Student: The target is a polyketide cyclase/dehydrase/lipid transport protein from Flavobacteriaceae.

Target sequence: MPSSKSNINVHQTILVDAGINEVWKALAEDFDKIGEWSSGVNHSEGFGEPVNGSLCGERACKINAPGFSNAKERITVYDKNSYMLSYDLYEGVPSFVKSAEITWMLMPIKEKTQMRVVSKMRATGLLGFLMRGFMRSSTKNALRSMCEELAYYIENNKPHPKKMKAIEKFNKKKK

Starting nanobody, numbered sequentially along the chain: DVQLVESGGGLVQPGGSLRLSCAASESIFDINLLAWYRQGPGEQRELVAVIITEDFTNYADSVKGRFTISRDNAKNMVYLLMSNLRPEDTAVYYCNRRTTSPWGQGTQVTVSS

The two are predicted to dock like this:
């Protein structure tokens, strides 16, 4: 096995008090609208050719995190019938991160929706090896926040308080 | 530039079993997502099973409990073990890493009473 590569796998599961099509709409159909609900994204915009019935193929995000400013993500799997969305982050990663891929899978559980997300990142080199614990922790926290904020957004039809605070902070800097 | 070649299809009776194989031309160790798709006559291609890591799999509702996806990174192989086959499982089966990647020739599975 390549000794200079580090695989960072993180997953999160959350139960959303909403029907599966409502969750799919917010997560996948509105792929380009992540900036409306995620505190980690100040602005988002869709582009690129549709993938298997999606509305766009890619999104550009203005990232609200230290060391990042812009990110681009490209849909690699879009399947409404099985409620699966996968995309990779191909721009805006640190140089020691060689790949970052996110997969979301939805399953109906009675009147609610189980939302599972899996992140797989591959880091290389000495810096990738040294940073792997930090990257795992940061990614785990980011995924948890994303799941909680998306669930809140769907369940309450308004952004999570953490997103509202991020919006206020961003608007103050503009003045 | 990874080439994926499907094999193992054939004619089988209802209730039978079949194992499909997907051989990669290069190492699949660094490939995150591998999946099996199928396309029946006159139908759109649909996702059947996906494996992201050794521990994370997902299946279409129509095949849950009957099909098992697996990967062998050392042999650069992906497998689909199909059990209790039904006529509606008749399709060309494809192995791919992304819906945006080129499709191979596929392997025909025919379940006939």

Tutor: All structures and outcomes here are computed predictions, so real binding may differ.

Student: Is F29->V/T99->Y better, worse or the same as the starting binder?

Tutor: Predicted to be worse. Binder F29 only grazes the target, while T99 hydrogen-bonds to the backbone of target T76. Tyrosine may crowd that strand, but the variant has no reliable pose to inspect.

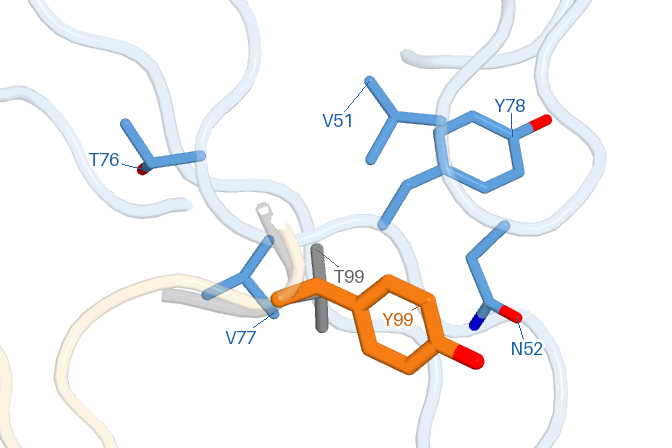
T99->Y near target T76, V77 and Y78, with the old side chain gray, the new one orange and target residues blue. Dashes in these pictures mark polar contacts in a single prediction; a bond that most other predictions lack is treated as absent in the text.

Student: Is F29->S/F56->N likely to harm binding?

Tutor: Yes, it is predicted to. Binder F56 rests against target R116 and V118, which a small, polar asparagine may cover poorly. The variant's placement is uncertain.

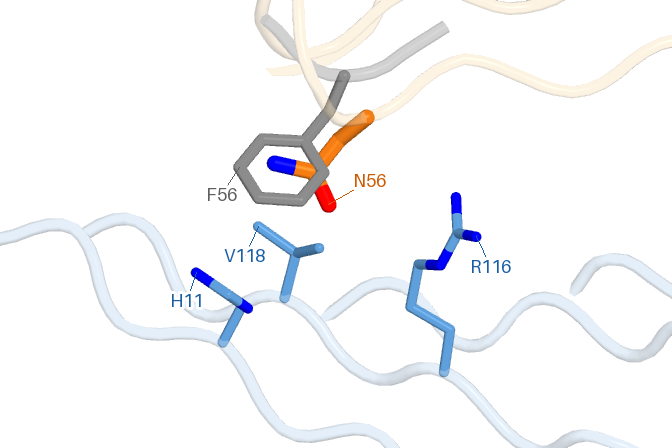
F56->N near target H11, R116 and V118.

Student: What verdict would you give F29->W/N32->K?

Tutor: Unfavourable; predicted binding goes down, with no clear pose. Binder N32 hydrogen-bonds to target E101 and K120. The latter might repel a lysine, though the bulky tryptophan could also be responsible.

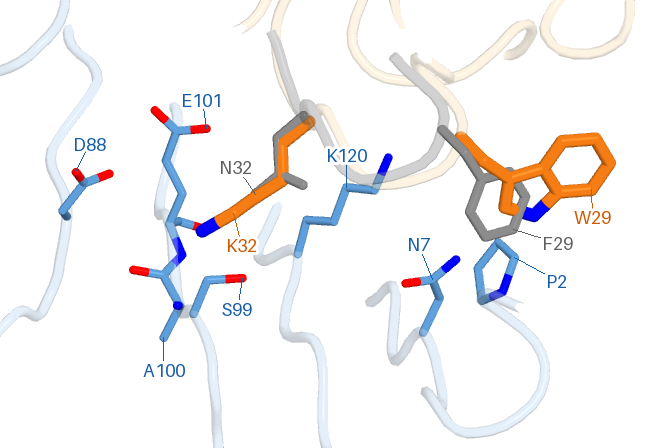
F29->W/N32->K near target P2, N7, E101 and K120.

Student: Would N32->F/I52->V bind any differently?

Tutor: Yes, more strongly in the model, so it becomes the incumbent, the design we build on. Binder F32 gives up the hydrogen bonds and lies across target E101, I102, T103 and K120. Binder position 52 shifts from target T103 to V118. Even charged side chains have nonpolar stems that may suit a ring, but either substitution could supply the gain.

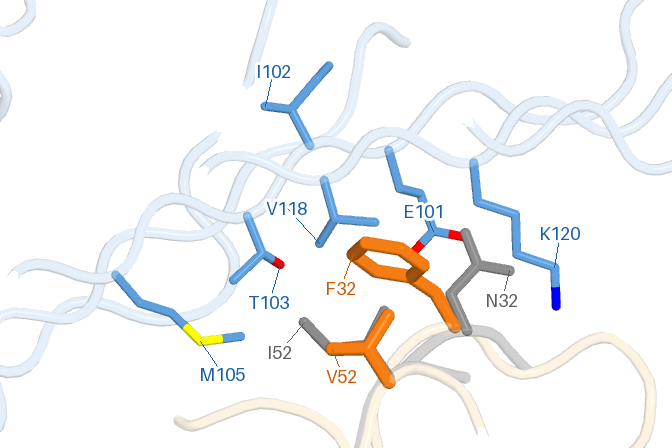
N32->F/I52->V near target E101, I102, T103, V118 and K120.

Student: Tighter or looser after D30->W/T99->I?

Tutor: Much looser, by prediction, and without a dependable pose. Binder D30 loses its salt bridges to target K5 and R122, and isoleucine lacks threonine's hydroxyl for bonding to target T76. Either loss might matter.

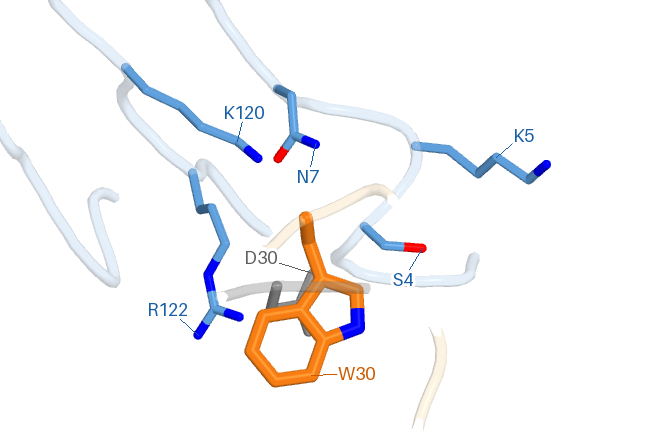
D30->W near target K5, K120 and R122.

Student: How does V50->M/R98->P compare with the incumbent?

Tutor: Far worse in the prediction, which cannot place it reliably. Binder V50 touches target M84, and binder R98 pairs with target D88. Methionine may be too long, while proline removes the charge and could distort the neighbouring backbone pairing.

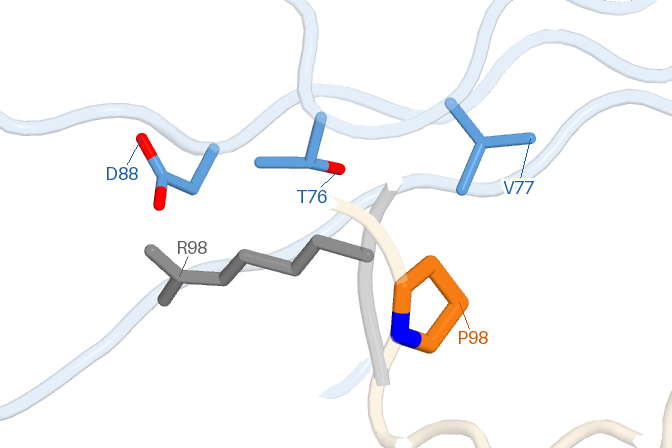
R98->P near target T76, V77 and D88.

Student: Is V50->I/R97->K likely to be harmful?

Tutor: Yes, severe harm is expected. Binder V50 meets target M84, while binder R97 only brushes target V77. With no trustworthy new pose, these contacts don't explain why such conservative changes cost so much.

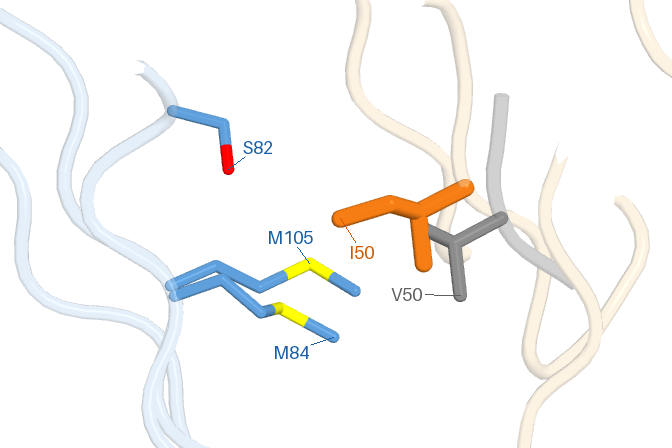
V50->I near target S82, M84 and M105.

Student: Your verdict on D30->N/F56->I?

Tutor: Very favourable; predicted binding rises sharply, and both substitutions are kept. Binder N30 gives up the salt bridges but still touches target R122 and gains a backbone hydrogen bond to target K120. Binder I56 retains contact with target H11 and V118, while binder F32 and V52 now reach target S119 and T103, respectively. Perhaps the loops settle more snugly against the strands.

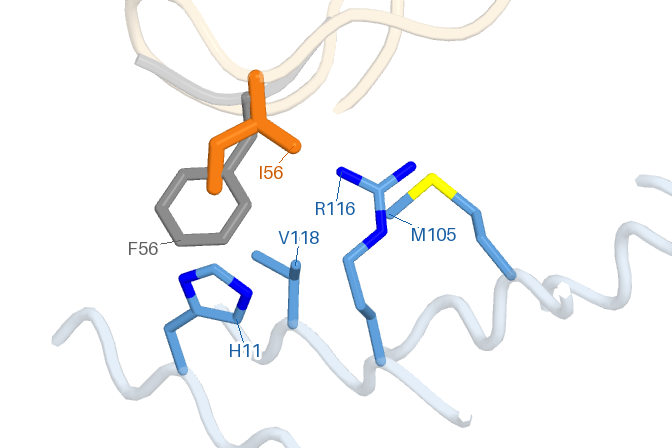
F56->I near target H11, M105 and V118.

Student: Would I56->Y/T99->D bind differently from the incumbent?

Tutor: Yes, far more weakly in the model. Binder Y56 adds a hydrogen bond to target H11 and contact with M105. Binder D99 keeps the backbone pairing with target T76, touches V77 and bonds to the backbone of Y78. Those added contacts leave the drop unexplained.

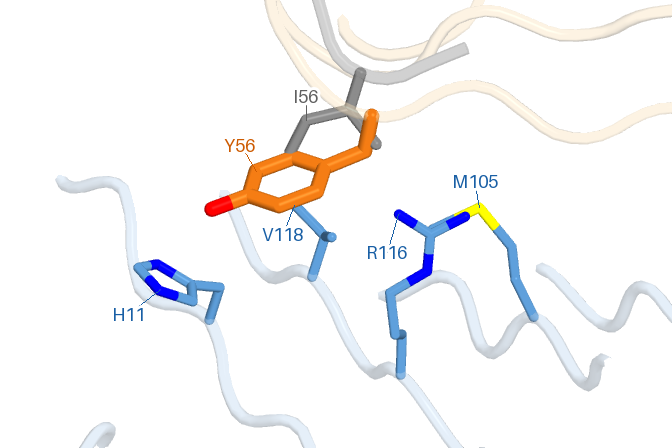
I56->Y near target H11, M105 and V118.

Student: Tighter or looser after F29->S/T99->D?

Tutor: Predicted tighter, making this the incumbent. Binder S29 preserves F29's backbone hydrogen bond to target K120, so the ring seems dispensable. Binder D99 again pairs with target T76 and touches V77, its side chain bonding to the target backbone at Y78 instead of T76. Since aspartate is acceptable here, tyrosine looks the likelier problem in the previous step.

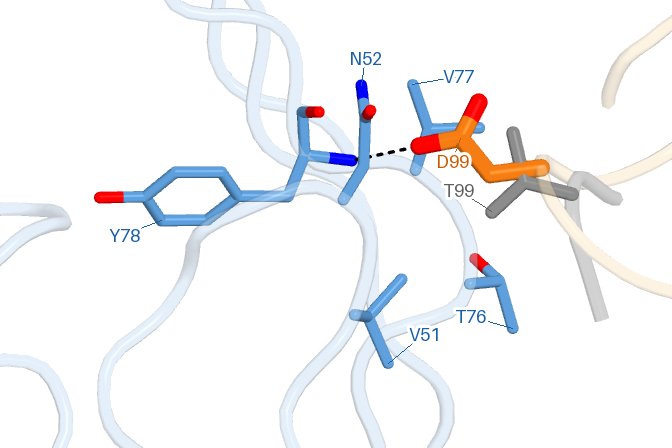
T99->D near target T76, V77 and Y78.

Student: Is F32->W/D99->I better, worse or the same?

Tutor: Far worse as computed, with no settled pose. Binder F32 spans two target strands, around T103 and K120, where tryptophan may be too large. Isoleucine also cannot reproduce the side-chain bond to target Y78.

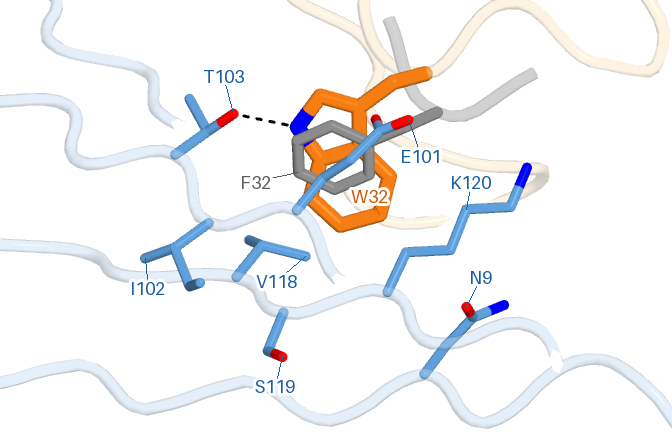
F32->W near target E101, T103, V118 and K120.

Student: Is N58->D/Y59->W likely to hurt?

Tutor: Yes, a large loss is predicted. Binder position 58 trades contact with target M105 for a salt bridge to R116. Binder Y59 only skims target S82, and W59 finds no lasting contact. Elsewhere, binder L33 leaves target M84, and binder R98 pairs with target D88 but nears the positive R74. The new salt bridges may not repay the disturbed packing.

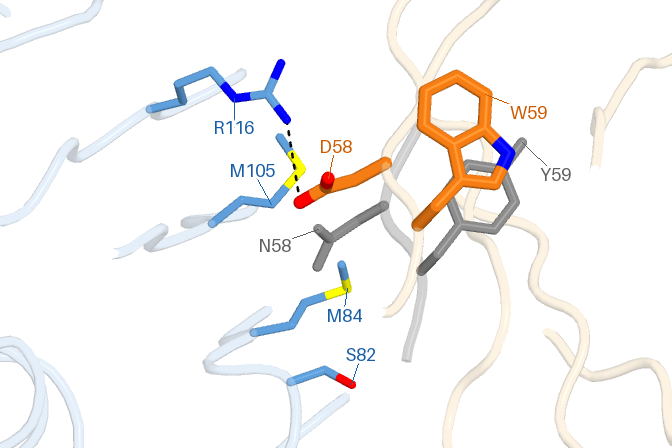
N58->D/Y59->W near target S82, M84, M105 and R116.

Student: How would you judge F32->W/N58->Y?

Tutor: Very unfavourable; predicted binding falls steeply. Both substitutions add bulk where the incumbent already touches the target, around T103 and M105. Crowding is plausible, though the pose is too uncertain to show it.

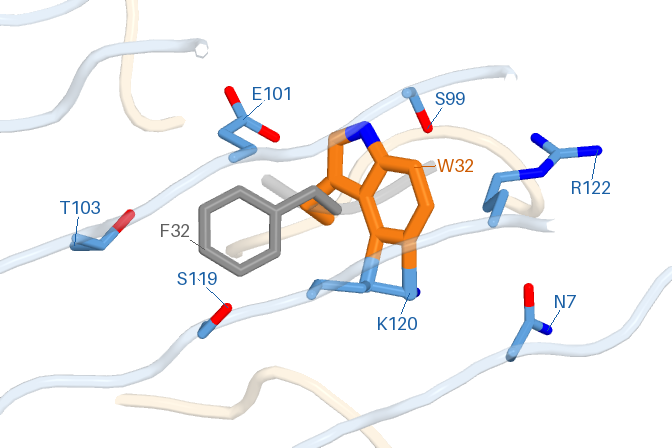
F32->W near target E101, T103, K120 and R122.

Student: Would S29->D/I56->F change binding?

Tutor: Yes, it is expected to be much weaker. Binder D29 keeps the backbone bond to target K120, and binder F56 adds target T103 and R116 to its contacts. However, binder F32, L33 and V52 lose target S119, M84 and V118, respectively. The ring may displace its neighbours, though the new charge could contribute.

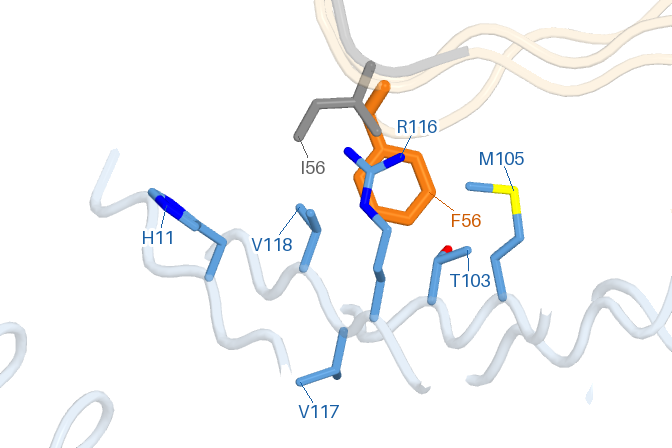
I56->F near target T103, M105, R116 and V118.

Student: Tighter or looser with F32->M/I56->W?

Tutor: Far looser in the model, with no convincing placement. Flexible methionine may not replace binder F32's flat packing surface, and tryptophan may overfill binder I56's place against target M105 and V118.

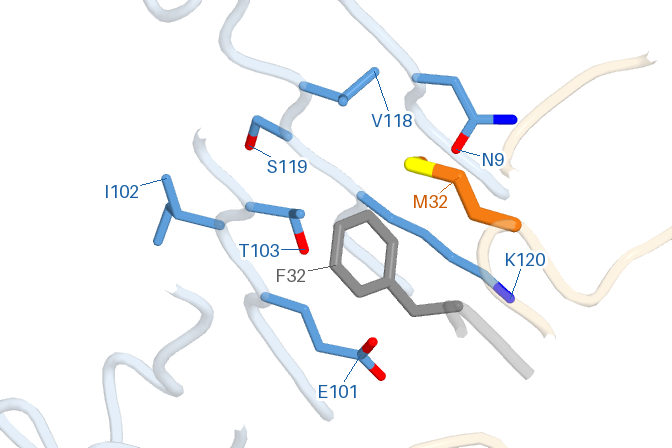
F32->M near target E101, T103, V118 and K120.

Student: Is S29->T/D99->N better, worse or level with the incumbent?

Tutor: Predicted to be worse. Binder T29 loses the backbone bond to target K120. Binder N99 keeps aspartate's contacts and adds target V51, so the lost bond or the lost charge may be the cause.

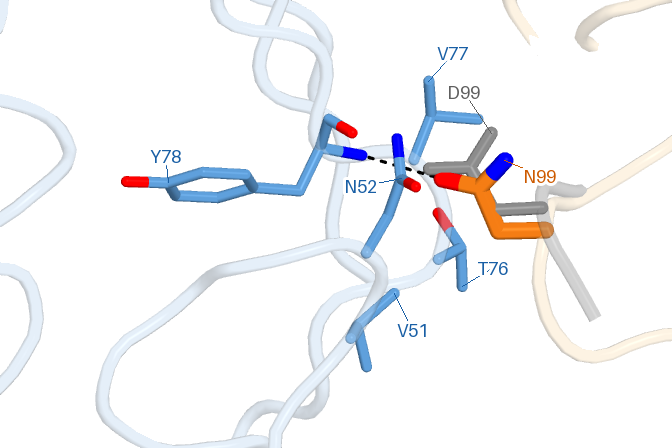
D99->N near target V51, T76, V77 and Y78.

Student: Is N58->T/R98->D likely to harm binding?

Tutor: Yes, greatly, according to the prediction, which yields no firm pose. Binder N58 lies against target M105, where branched threonine may fit poorly. Binder R98 rests on target T76, and reversing its charge could repel nearby target D88.

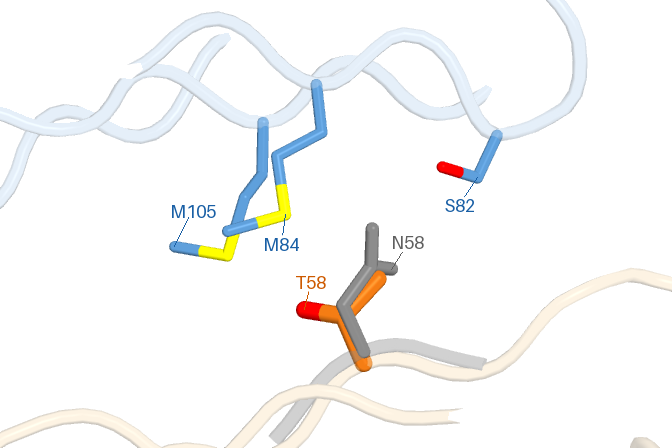
N58->T laid onto the earlier design's pose, near target S82, M84 and M105.

Student: Which design comes out best overall?

Tutor: The one carrying F29->S/D30->N/N32->F/I52->V/F56->I/T99->D. It is predicted to bind far better than the start, with a confidently modelled interface.

Its sequence is: DVQLVESGGGLVQPGGSLRLSCAASESISNIFLLAWYRQGPGEQRELVAVIVTEDITNYADSVKGRFTISRDNAKNMVYLLMSNLRPEDTAVYYCNRRDTSPWGQGTQVTVSS

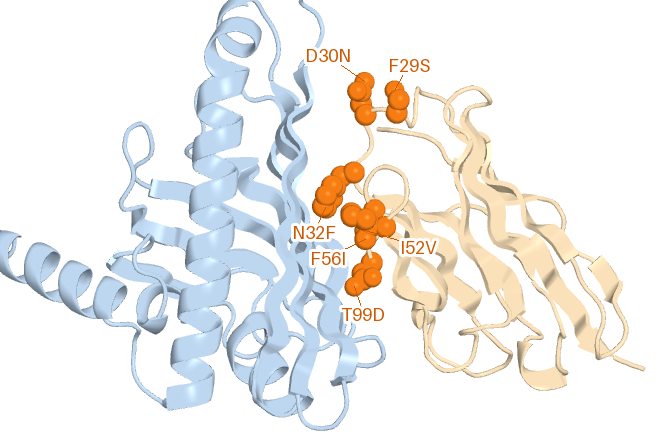
The final complex, with the target pale blue, the binder pale orange and side chains that differ from the start as orange spheres.

Student: So what does this target want from a binder?

Tutor: The predictions favour well-sized nonpolar side chains against its strands: binder F32 across target E101 to T103 and V118 to K120, with compact binder V52 and I56 around target V118. Polar residues flank this patch. Binder S29 bonds through its backbone to target K120, binder N30 meets target R122, and binder D99 engages the target backbone at T76 and Y78.

They also favour retaining binder L33 and V50 on target M84, binder N58 on target M105, and binder R98 on target T76. They disfavour designs with an aromatic ring at binder position 56, tryptophan or methionine at 32, isoleucine or tyrosine at 99, or replacements at 50, 58 and 98. Every step changes two residues, so each single-position preference remains an inference.